The target is a bacterial S23 ribosomal protein.

Target sequence: MDLVTAIYRTTATFPKDELFGITSQVRRAAVSIPSNIAEGQGRLSEKEFRFFLGQARGSLMEVETQLQIAENLGYLQKEHTNKLLETCAEAGRILNGLLTSVSKQAGV

Starting nanobody, numbered sequentially along the chain: QLQLVESGGGLVQPGGSLRLSCAASGFTDGEISMAWVRQPHGKGLEYIAQIIELFNFPYYSDSVKGRFTISRDNAKNTLYLQMNSLKPEDTAMYYCAKSILSSGRYSTYKGQGTQVTVSS

Co-folded model of the target and the binder:
């Protein structure tokens, strides 16, 4: 399942008072993940690719943190939070694999 | 055998449209992205449109945003680029690229390219 779609659907049920709070923040962080991967690829530089992959991983960690906050505030039930965090963990494994592989290569 | 085969290039007048195709074969697992990359004569490569597999999310460079559309048909293993409102500066060799992470190795494959020429 696409993490960004899941985040938008999930946060649509959050209180309207959060529209410019946690709802906006977690949606921005989620969209930043694929955007940073694409930006890094387009830079045609190993150093810049690693930088943008790091940014993507940072955005993923922000999503994970805000999902925990949403659960603590009662906006998400624990089972739903765990399902979303499993999707985040899959993306995290891929990002870590890319970061490791790009660090070992010369060029690109 | 791993292959990427581009087609659909040609000569077109400014303001015109072209649709490029890229047939992929022989690839198994580990796709990170597919992309269109162009190279004007005597210049470097430019990534202009990408799809990131994990997110199925299209990304465009500022130079083509709003004019080009990337899409794909997974059943046919084919990537497309719809190019509208073409300008002389879009003249370039257009390549299909596929990036793979397999067995801890990140690799990028590029086809032979198809020439697009935008000229009066």
């Amino acid at each position: 399942m696409d993490l960004v779609t899941a985040i938008y659907r999930t946060t649509a049920t959050f209180p309207k008072d959060e529209l410019f709070g946690i709802t906006s923040q977690v949606r921005r962080a989620a969209v930043s993940i694929p955007s940073n991967i694409a930006e890094g690829q387009g830079r045609l530089s190993e150093k810049e690719f690693r930088f943008f992959l790091g940014q993507a991983r940072g955005s993923l960690m922000e999503v994970e943190t805000q999902l925990q906050i949403a659960e603590n505030l009662g906006y998400l039930q624990k089972e739903h939070t765990n399902k979303l965090l499993e999707t985040c963990a899959e993306a995290g494994r891929i990002l870590n694999g890319l970061l490791t592989s790009v660090s070992k290569q010369a060029g690109v | 055998q791993l292959q990427l085969v581009e087609s659909g290039g040609g000569l077109v007048q400014p303001g015109g449209s072209l649709r490029l195709s890229c047939a992929a074969s022989g690839f198994t697992d580990g796709e990170i992205s597919m992309a269109w990359v162009r190279q004007p004569h005597g210049k470097g490569l430019e990534y202009i449109a990408q799809i990131i597999e994990l997110f199925n999310f299209p990304y465009y460079s500022d130079s083509v945003k709003g004019r080009f559309t990337i899409s794909r048909d997974n059943a046919k293993n084919t990537l497309y680029l719809q190019m509208n409102s073409l300008k002389p500066e879009d003249t370039a060799m257009y390549y299909c690229a596929k990036s793979i992470l397999s067995s801890g190795r990140y690799s990028t494959y590029k086809g032979q390219g198809t020439q697009v020429t935008v000229s009066s």

All structures and binding effects described here are computed predictions, not experimental measurements.

The first candidate changes the starting nanobody by Leu54Tyr, replacing a leucine that rests against Ala91 and Ile94 on a target helix. The variant is predicted to bind about as well, so the starting design remains the running best. The tyrosine keeps those contacts, reaches target Glu90 and hydrogen-bonds to the backbone of target Thr87. The site appears to have room for a ring, although the added contacts bring no evident benefit.

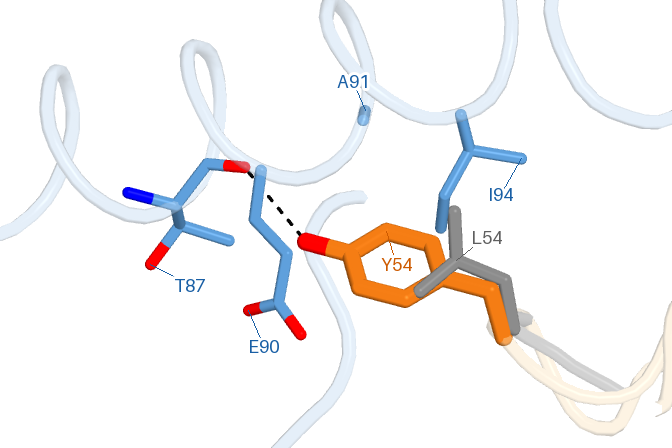
Leu54Tyr with target Thr87, Glu90, Ala91 and Ile94, showing the old side chain in gray, the new one in orange and target residues in blue. In every panel, a dashed line is a polar contact in that particular model; the description keeps to bonds found in a majority of the models.

Leu54Asn puts a small amide in place of the same leucine, beside target Ala91 and Ile94. Judged against the running best, the variant's predicted hold on the target is far looser. It cannot be placed reliably on the target. Asparagine is probably too polar to cover a nonpolar patch that both leucine and tyrosine can shield.

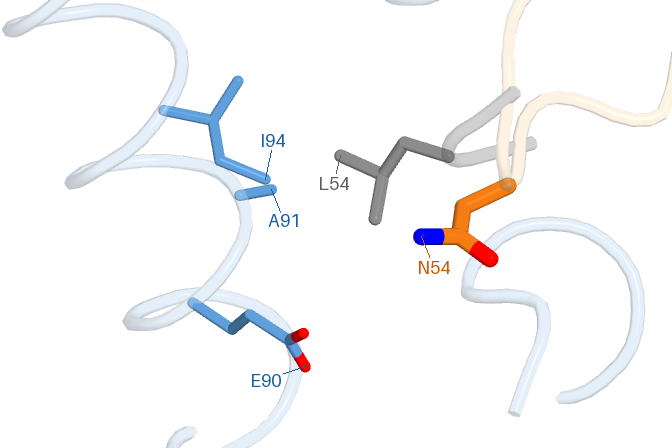
Leu54Asn, overlaid on the earlier design's pose, with target Glu90, Ala91 and Ile94.

Gln50Thr shortens a binder glutamine that lies against target Ala38 and hydrogen-bonds to that residue's backbone and to target Gln41. The binder bearing it outperforms the running best in the predictions, and the change is carried forward. Threonine keeps the packing against Ala38 but loses the hydrogen bonds, while binder Tyr59 gains packing against target Glu39. The shorter side chain may let its neighbor settle closer, offsetting the lost bonds.

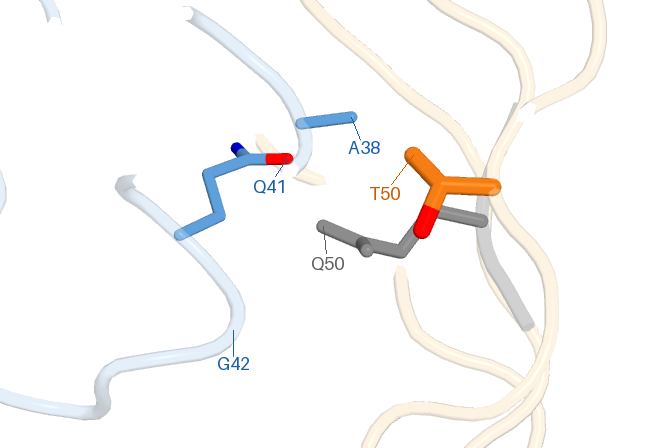
Gln50Thr with target Ala38, Gln41 and Gly42.

The next candidate is Ser33Thr + Tyr59Ser + Arg105Thr. In the binder, Ser33 hydrogen-bonds to target Gln41, Arg105 grazes target Ser101, and Tyr59 covers target Ser35, Ala38 and Glu39, with a hydrogen bond to the last. Predicted affinity after these changes is reduced. Thr33 keeps the bond to Gln41 and, along with binder Tyr47, gains packing against it. Thr105 stays marginal, and Ser59 scarcely reaches Ala38. Loss of the tyrosine is the likeliest cause, though its effect is not isolated.

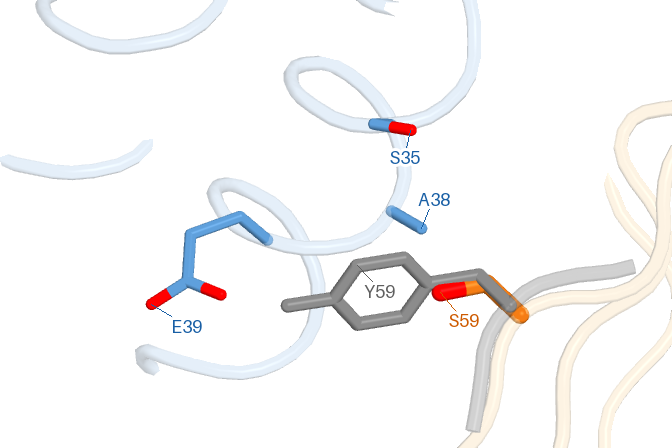
Tyr59Ser with target Ser35, Ala38 and Glu39.

Phe55Tyr adds a hydroxyl to a binder ring that sits among target Leu3, Ile33 and Pro34. The variant is predicted to bind far worse, and no dependable model of its complex emerges. These nonpolar surroundings may offer the hydroxyl neither space nor a hydrogen-bonding partner to replace the water it gives up.

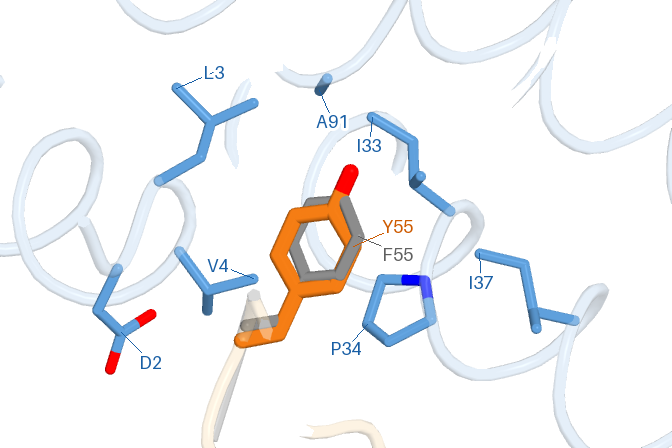
Phe55Tyr with target Asp2, Leu3, Val4, Ile33, Pro34, Ile37 and Ala91.

Ile32Trp enlarges a binder side chain that touches target Leu98. The variant's modelled hold is much looser than that of the running best. Tryptophan reaches target Ile37 and Phe49 as well as Leu98, and binder Tyr47 picks up target Gln41. However, binder Thr50, Phe57 and Tyr59 lose their respective contacts with target Ala38, Val31 and Ser35. The bulky ring seems to gain local packing by shifting the rest of the binding face.

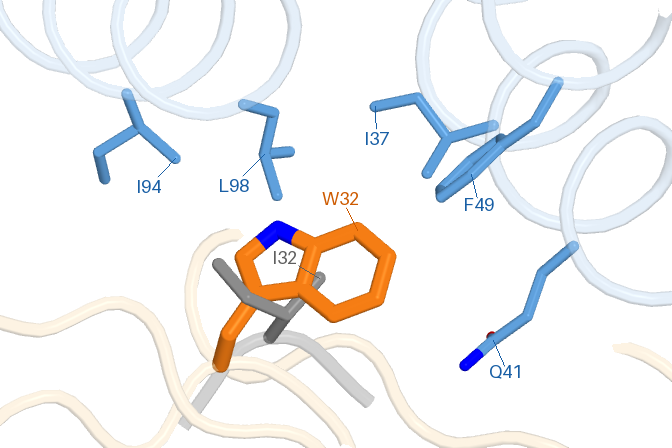
Ile32Trp with target Ile37, Gln41, Phe49, Ile94 and Leu98.

Phe55His + Leu101Thr + Arg105Gln alters two binder loops at once. Phe55 lies against target Leu3, Ile33 and Pro34, Leu101 covers target Gly97 and Leu98, and Arg105 makes only glancing contact with target Ser101. The binder bearing these changes is predicted to underperform the running best by a wide margin. Its position on the target is too uncertain for new contacts to be assigned. Histidine and threonine both bring polar groups to places held by nonpolar side chains, which plausibly accounts for the loss, although the share of each change is unknown.

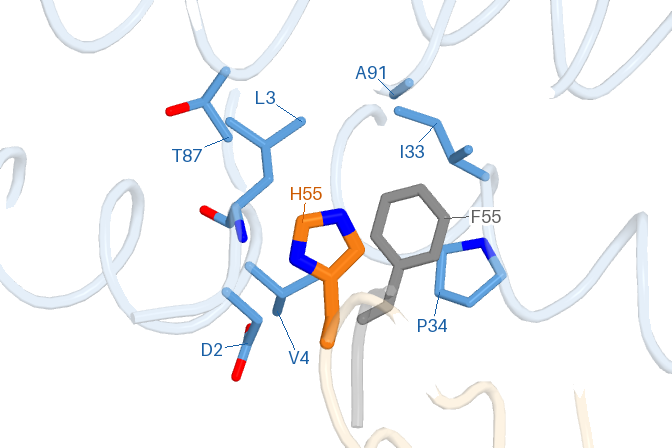
Phe55His, overlaid on the earlier design's pose, with target Asp2, Leu3, Val4, Ile33, Pro34, Thr87 and Ala91.

Ser99Tyr replaces a binder serine that hydrogen-bonds to target Gln41. Computed affinity after this change is sharply reduced. Tyrosine loses the bond and only brushes Gln41. Binder Tyr47 gains packing there, but binder Tyr59 loses its packing against target Ser35 and Glu39. Both serine and tyrosine carry a hydroxyl, but tyrosine probably holds it too far from the backbone for this site.

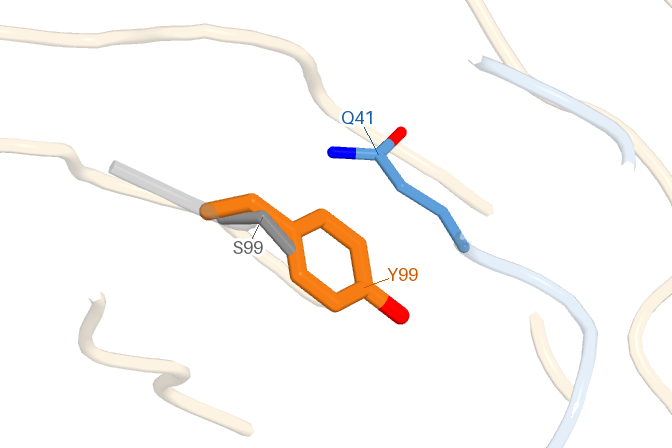
Ser99Tyr with target Gln41.

Ile32Tyr + Ser33Thr + Leu54Asn changes the binder isoleucine beside target Leu98, the serine bonded to target Gln41, and the leucine that in the running best meets target Glu90, Ala91 and Ile94. The variant is expected to bind far worse. Its bound arrangement cannot be modelled with confidence. Leu54Asn was already very costly alone and may be enough to explain the result. The ring at position 32 could add crowding, as tryptophan seemed to, whereas threonine at 33 kept its hydrogen bond in an earlier combination.

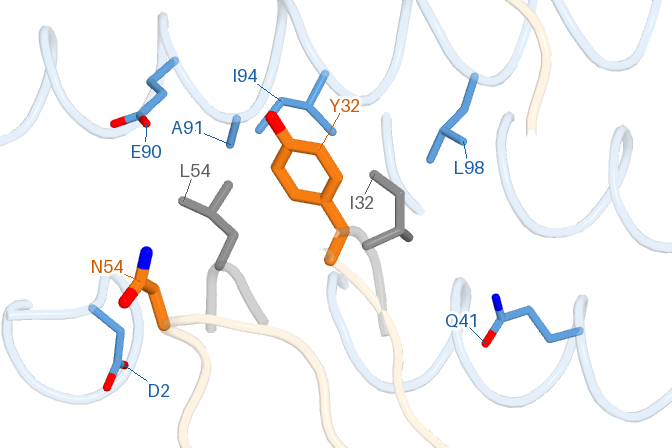
Leu54Asn and Ile32Tyr, overlaid on the earlier design's pose, with target Asp2, Gln41, Glu90, Ala91, Ile94 and Leu98.

The next candidate is Met34Thr + Thr50Gln + Leu54Phe, which returns position 50 to its starting residue. Binder Met34 has no consistent contact with the target, Thr50 rests on target Ala38, and Leu54 lies against target Glu90, Ala91 and Ile94. Judged against the running best, the variant's predicted hold is firmer, and all three changes are carried forward. Phe54 keeps the leucine's contacts and extends to target Thr87, while Gln50 recovers its hydrogen bonds to the Ala38 backbone and to target Gln41. Thr34 stays off the interface, and binder Tyr59 gives up its packing against target Ser35 and Glu39. A wholly nonpolar ring may cover the helix more fully than leucine without the cost of burying tyrosine's hydroxyl. No single change can be credited, however, and since threonine did better than glutamine at 50 when compared alone, the restored bonds need not be the source of the gain.

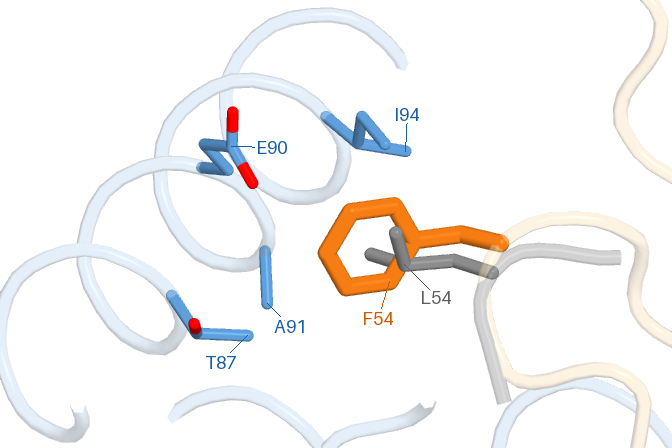
Leu54Phe with target Thr87, Glu90, Ala91 and Ile94.

Gln50Tyr + Phe57Gln + Tyr59Arg changes three binder residues facing one target helix. Gln50 lies on target Ala38 and bonds to its backbone and to target Gln41, Phe57 rests on target Pro34, and Tyr59 touches Ala38 and bonds to target Glu39. In the predictions, the binder bearing these changes falls far short of the running best. No trustworthy placement is found for it. Arginine could in principle pair with Glu39, but removing two packing rings while forcing a large one against Ala38 probably spoils the fit along this helix.

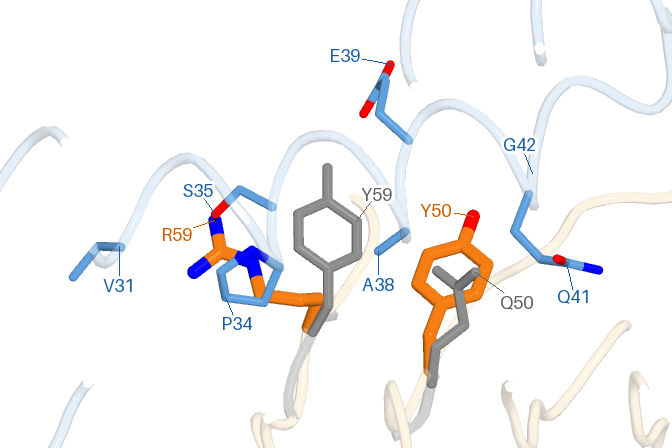
Gln50Tyr and Tyr59Arg with target Val31, Pro34, Ser35, Ala38, Glu39, Gln41 and Gly42.

Ile32Tyr + Gln50Asn + Ile52Glu replaces the binder isoleucine at target Leu98, the glutamine bridging target Ala38 and Gln41, and a second isoleucine seated on target Pro34, Ile37 and Ala38. Predicted affinity after these changes is greatly reduced. The complex is too poorly defined to show new contacts. A carboxylate on the nonpolar patch beneath position 52 is a likely cause, since burying an unpaired charge is costly. Asparagine may also be too short for the glutamine's bonds, and tyrosine too large for position 32.

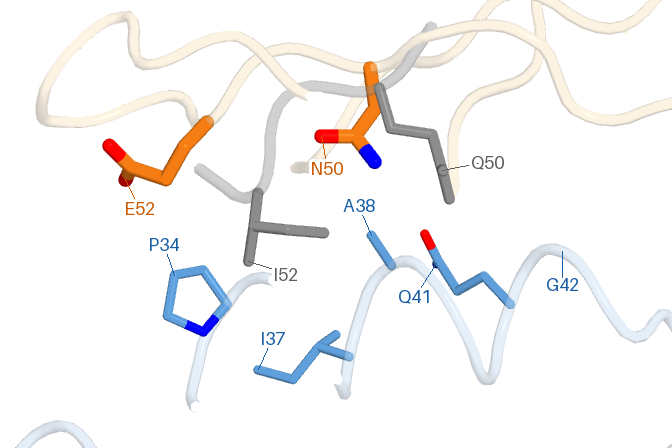
Ile52Glu and Gln50Asn, overlaid on the earlier design's pose, with target Pro34, Ile37, Ala38, Gln41 and Gly42.

Glu31Ile puts a branched nonpolar side chain in place of a binder glutamate that makes no lasting contact with the target. The variant is predicted to bind about as well, and the running best is retained. Isoleucine does not engage the target either. Although it adjoins binder Ile32, this position appears to lie outside the binding face.

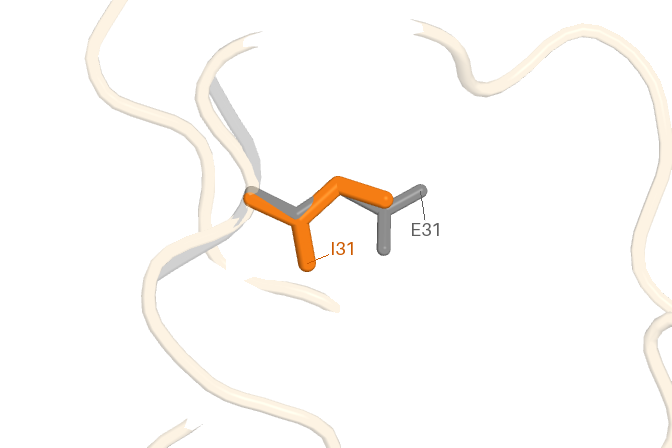
Glu31Ile, with no target residue near enough to be drawn.

Glu31Val substitutes a smaller branched residue for the same glutamate, away from the target surface. The variant's computed hold is neither firmer nor looser than that of the running best, so glutamate stays. Valine likewise finds no stable partner. Together with the isoleucine result, this suggests that the negative charge here matters little.

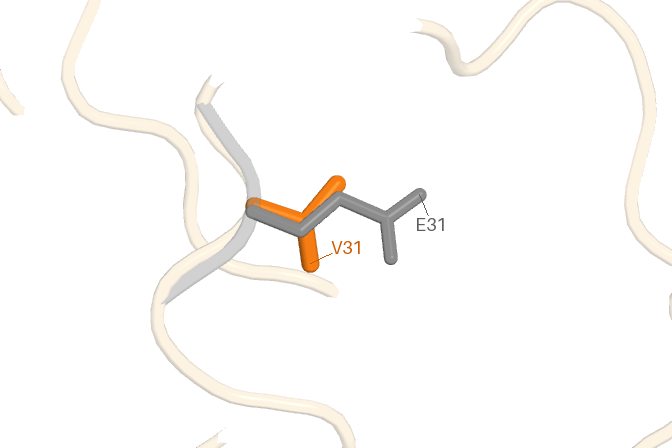
Glu31Val, with no target residue close enough to appear.

Ile52Leu moves the branch point of the binder side chain that covers target Pro34, Ile37 and Ala38. The binder bearing it is predicted to underperform the running best. Leucine still meets Pro34 and Ile37 but no longer Ala38. Because the two residues are equal in size and similarly nonpolar, the difference probably lies in shape, with isoleucine's branch near the backbone fitting the helix more closely.

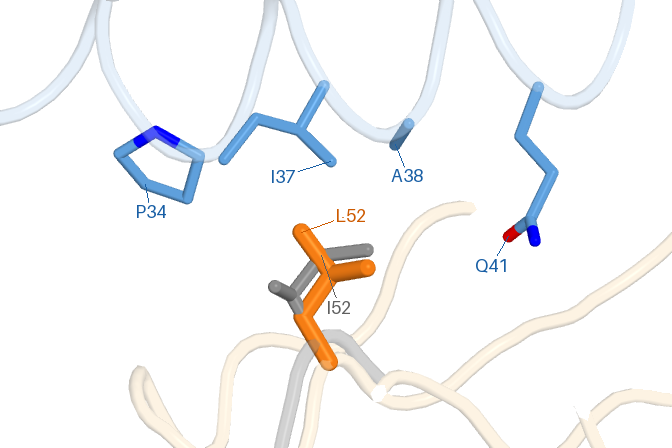
Ile52Leu with target Pro34, Ile37, Ala38 and Gln41.

Pro58Leu replaces a proline that sits between binder Phe57 and Tyr59 and has no regular target contact of its own. Predicted affinity after this change is improved, and it is carried forward. Leucine also stays clear of the target, but Phe57 now reaches target Ser35. The effect is presumably indirect: proline restricts the backbone and lacks an amide hydrogen, so replacing it may let this segment present its neighboring rings more favorably.

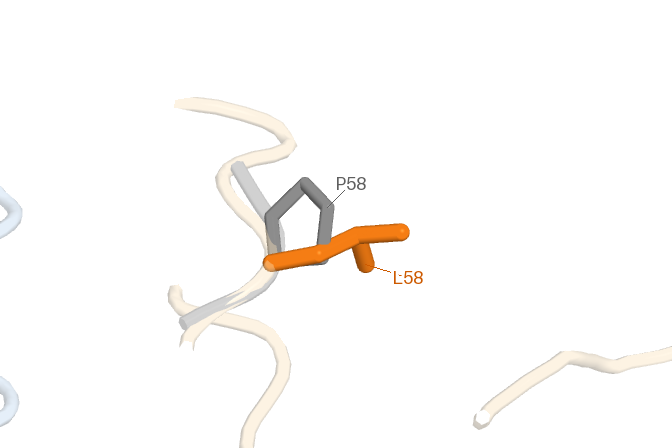
Pro58Leu, with no target residue within drawing range.

The best design overall differs from the start by Met34Thr + Leu54Phe + Pro58Leu, with glutamine again at position 50. It is predicted to bind far better than the starting nanobody, and its interface is modelled with confidence.

Final sequence: QLQLVESGGGLVQPGGSLRLSCAASGFTDGEISTAWVRQPHGKGLEYIAQIIEFFNFLYYSDSVKGRFTISRDNAKNTLYLQMNSLKPEDTAMYYCAKSILSSGRYSTYKGQGTQVTVSS

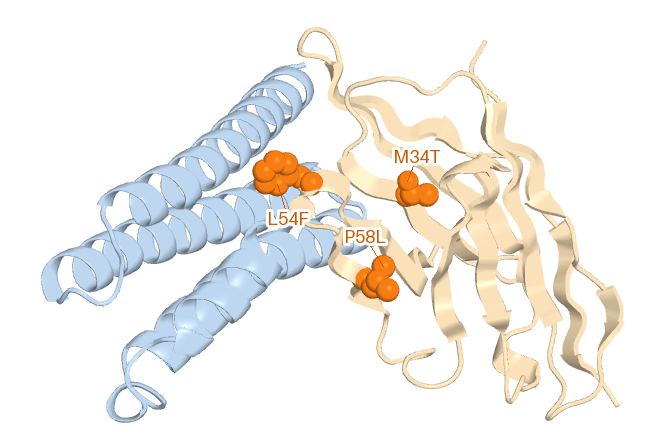
The whole final complex, with the target in pale blue, the binder in pale orange and the side chains that differ from the start as orange spheres.

The predictions favor a binder that lays closely fitted nonpolar side chains on two target helices. Along target Ile33 to Ala38, they prefer isoleucine at binder position 52 and phenylalanine at 55, supported by the rings of binder Phe57 and Tyr59, the latter bonded to target Glu39. Along target Thr87 to Leu98, position 54 suits leucine or an aromatic ring, with phenylalanine in the best design, while binder Ile32 and Leu101 cover Leu98.

The polar contacts center on target Gln41, which hydrogen-bonds to binder Ser33, Gln50, Ser99 and Tyr106, although threonine also serves at 50. Binder Tyr106 further contacts target Phe49, Leu98, Ser101 and Gln105, and binder Tyr47 covers target Gly42 and Leu44, but neither was varied. Off the interface, leucine is favored over proline at 58, and position 31 is tolerant. The predictions argue against small polar residues at 54, added polarity at 55, bulky rings at 32 or 99, and even a change of branching at 52. On the weaker evidence of combined changes, they also disfavor a charge at 52 and loss of the rings at 57 and 59.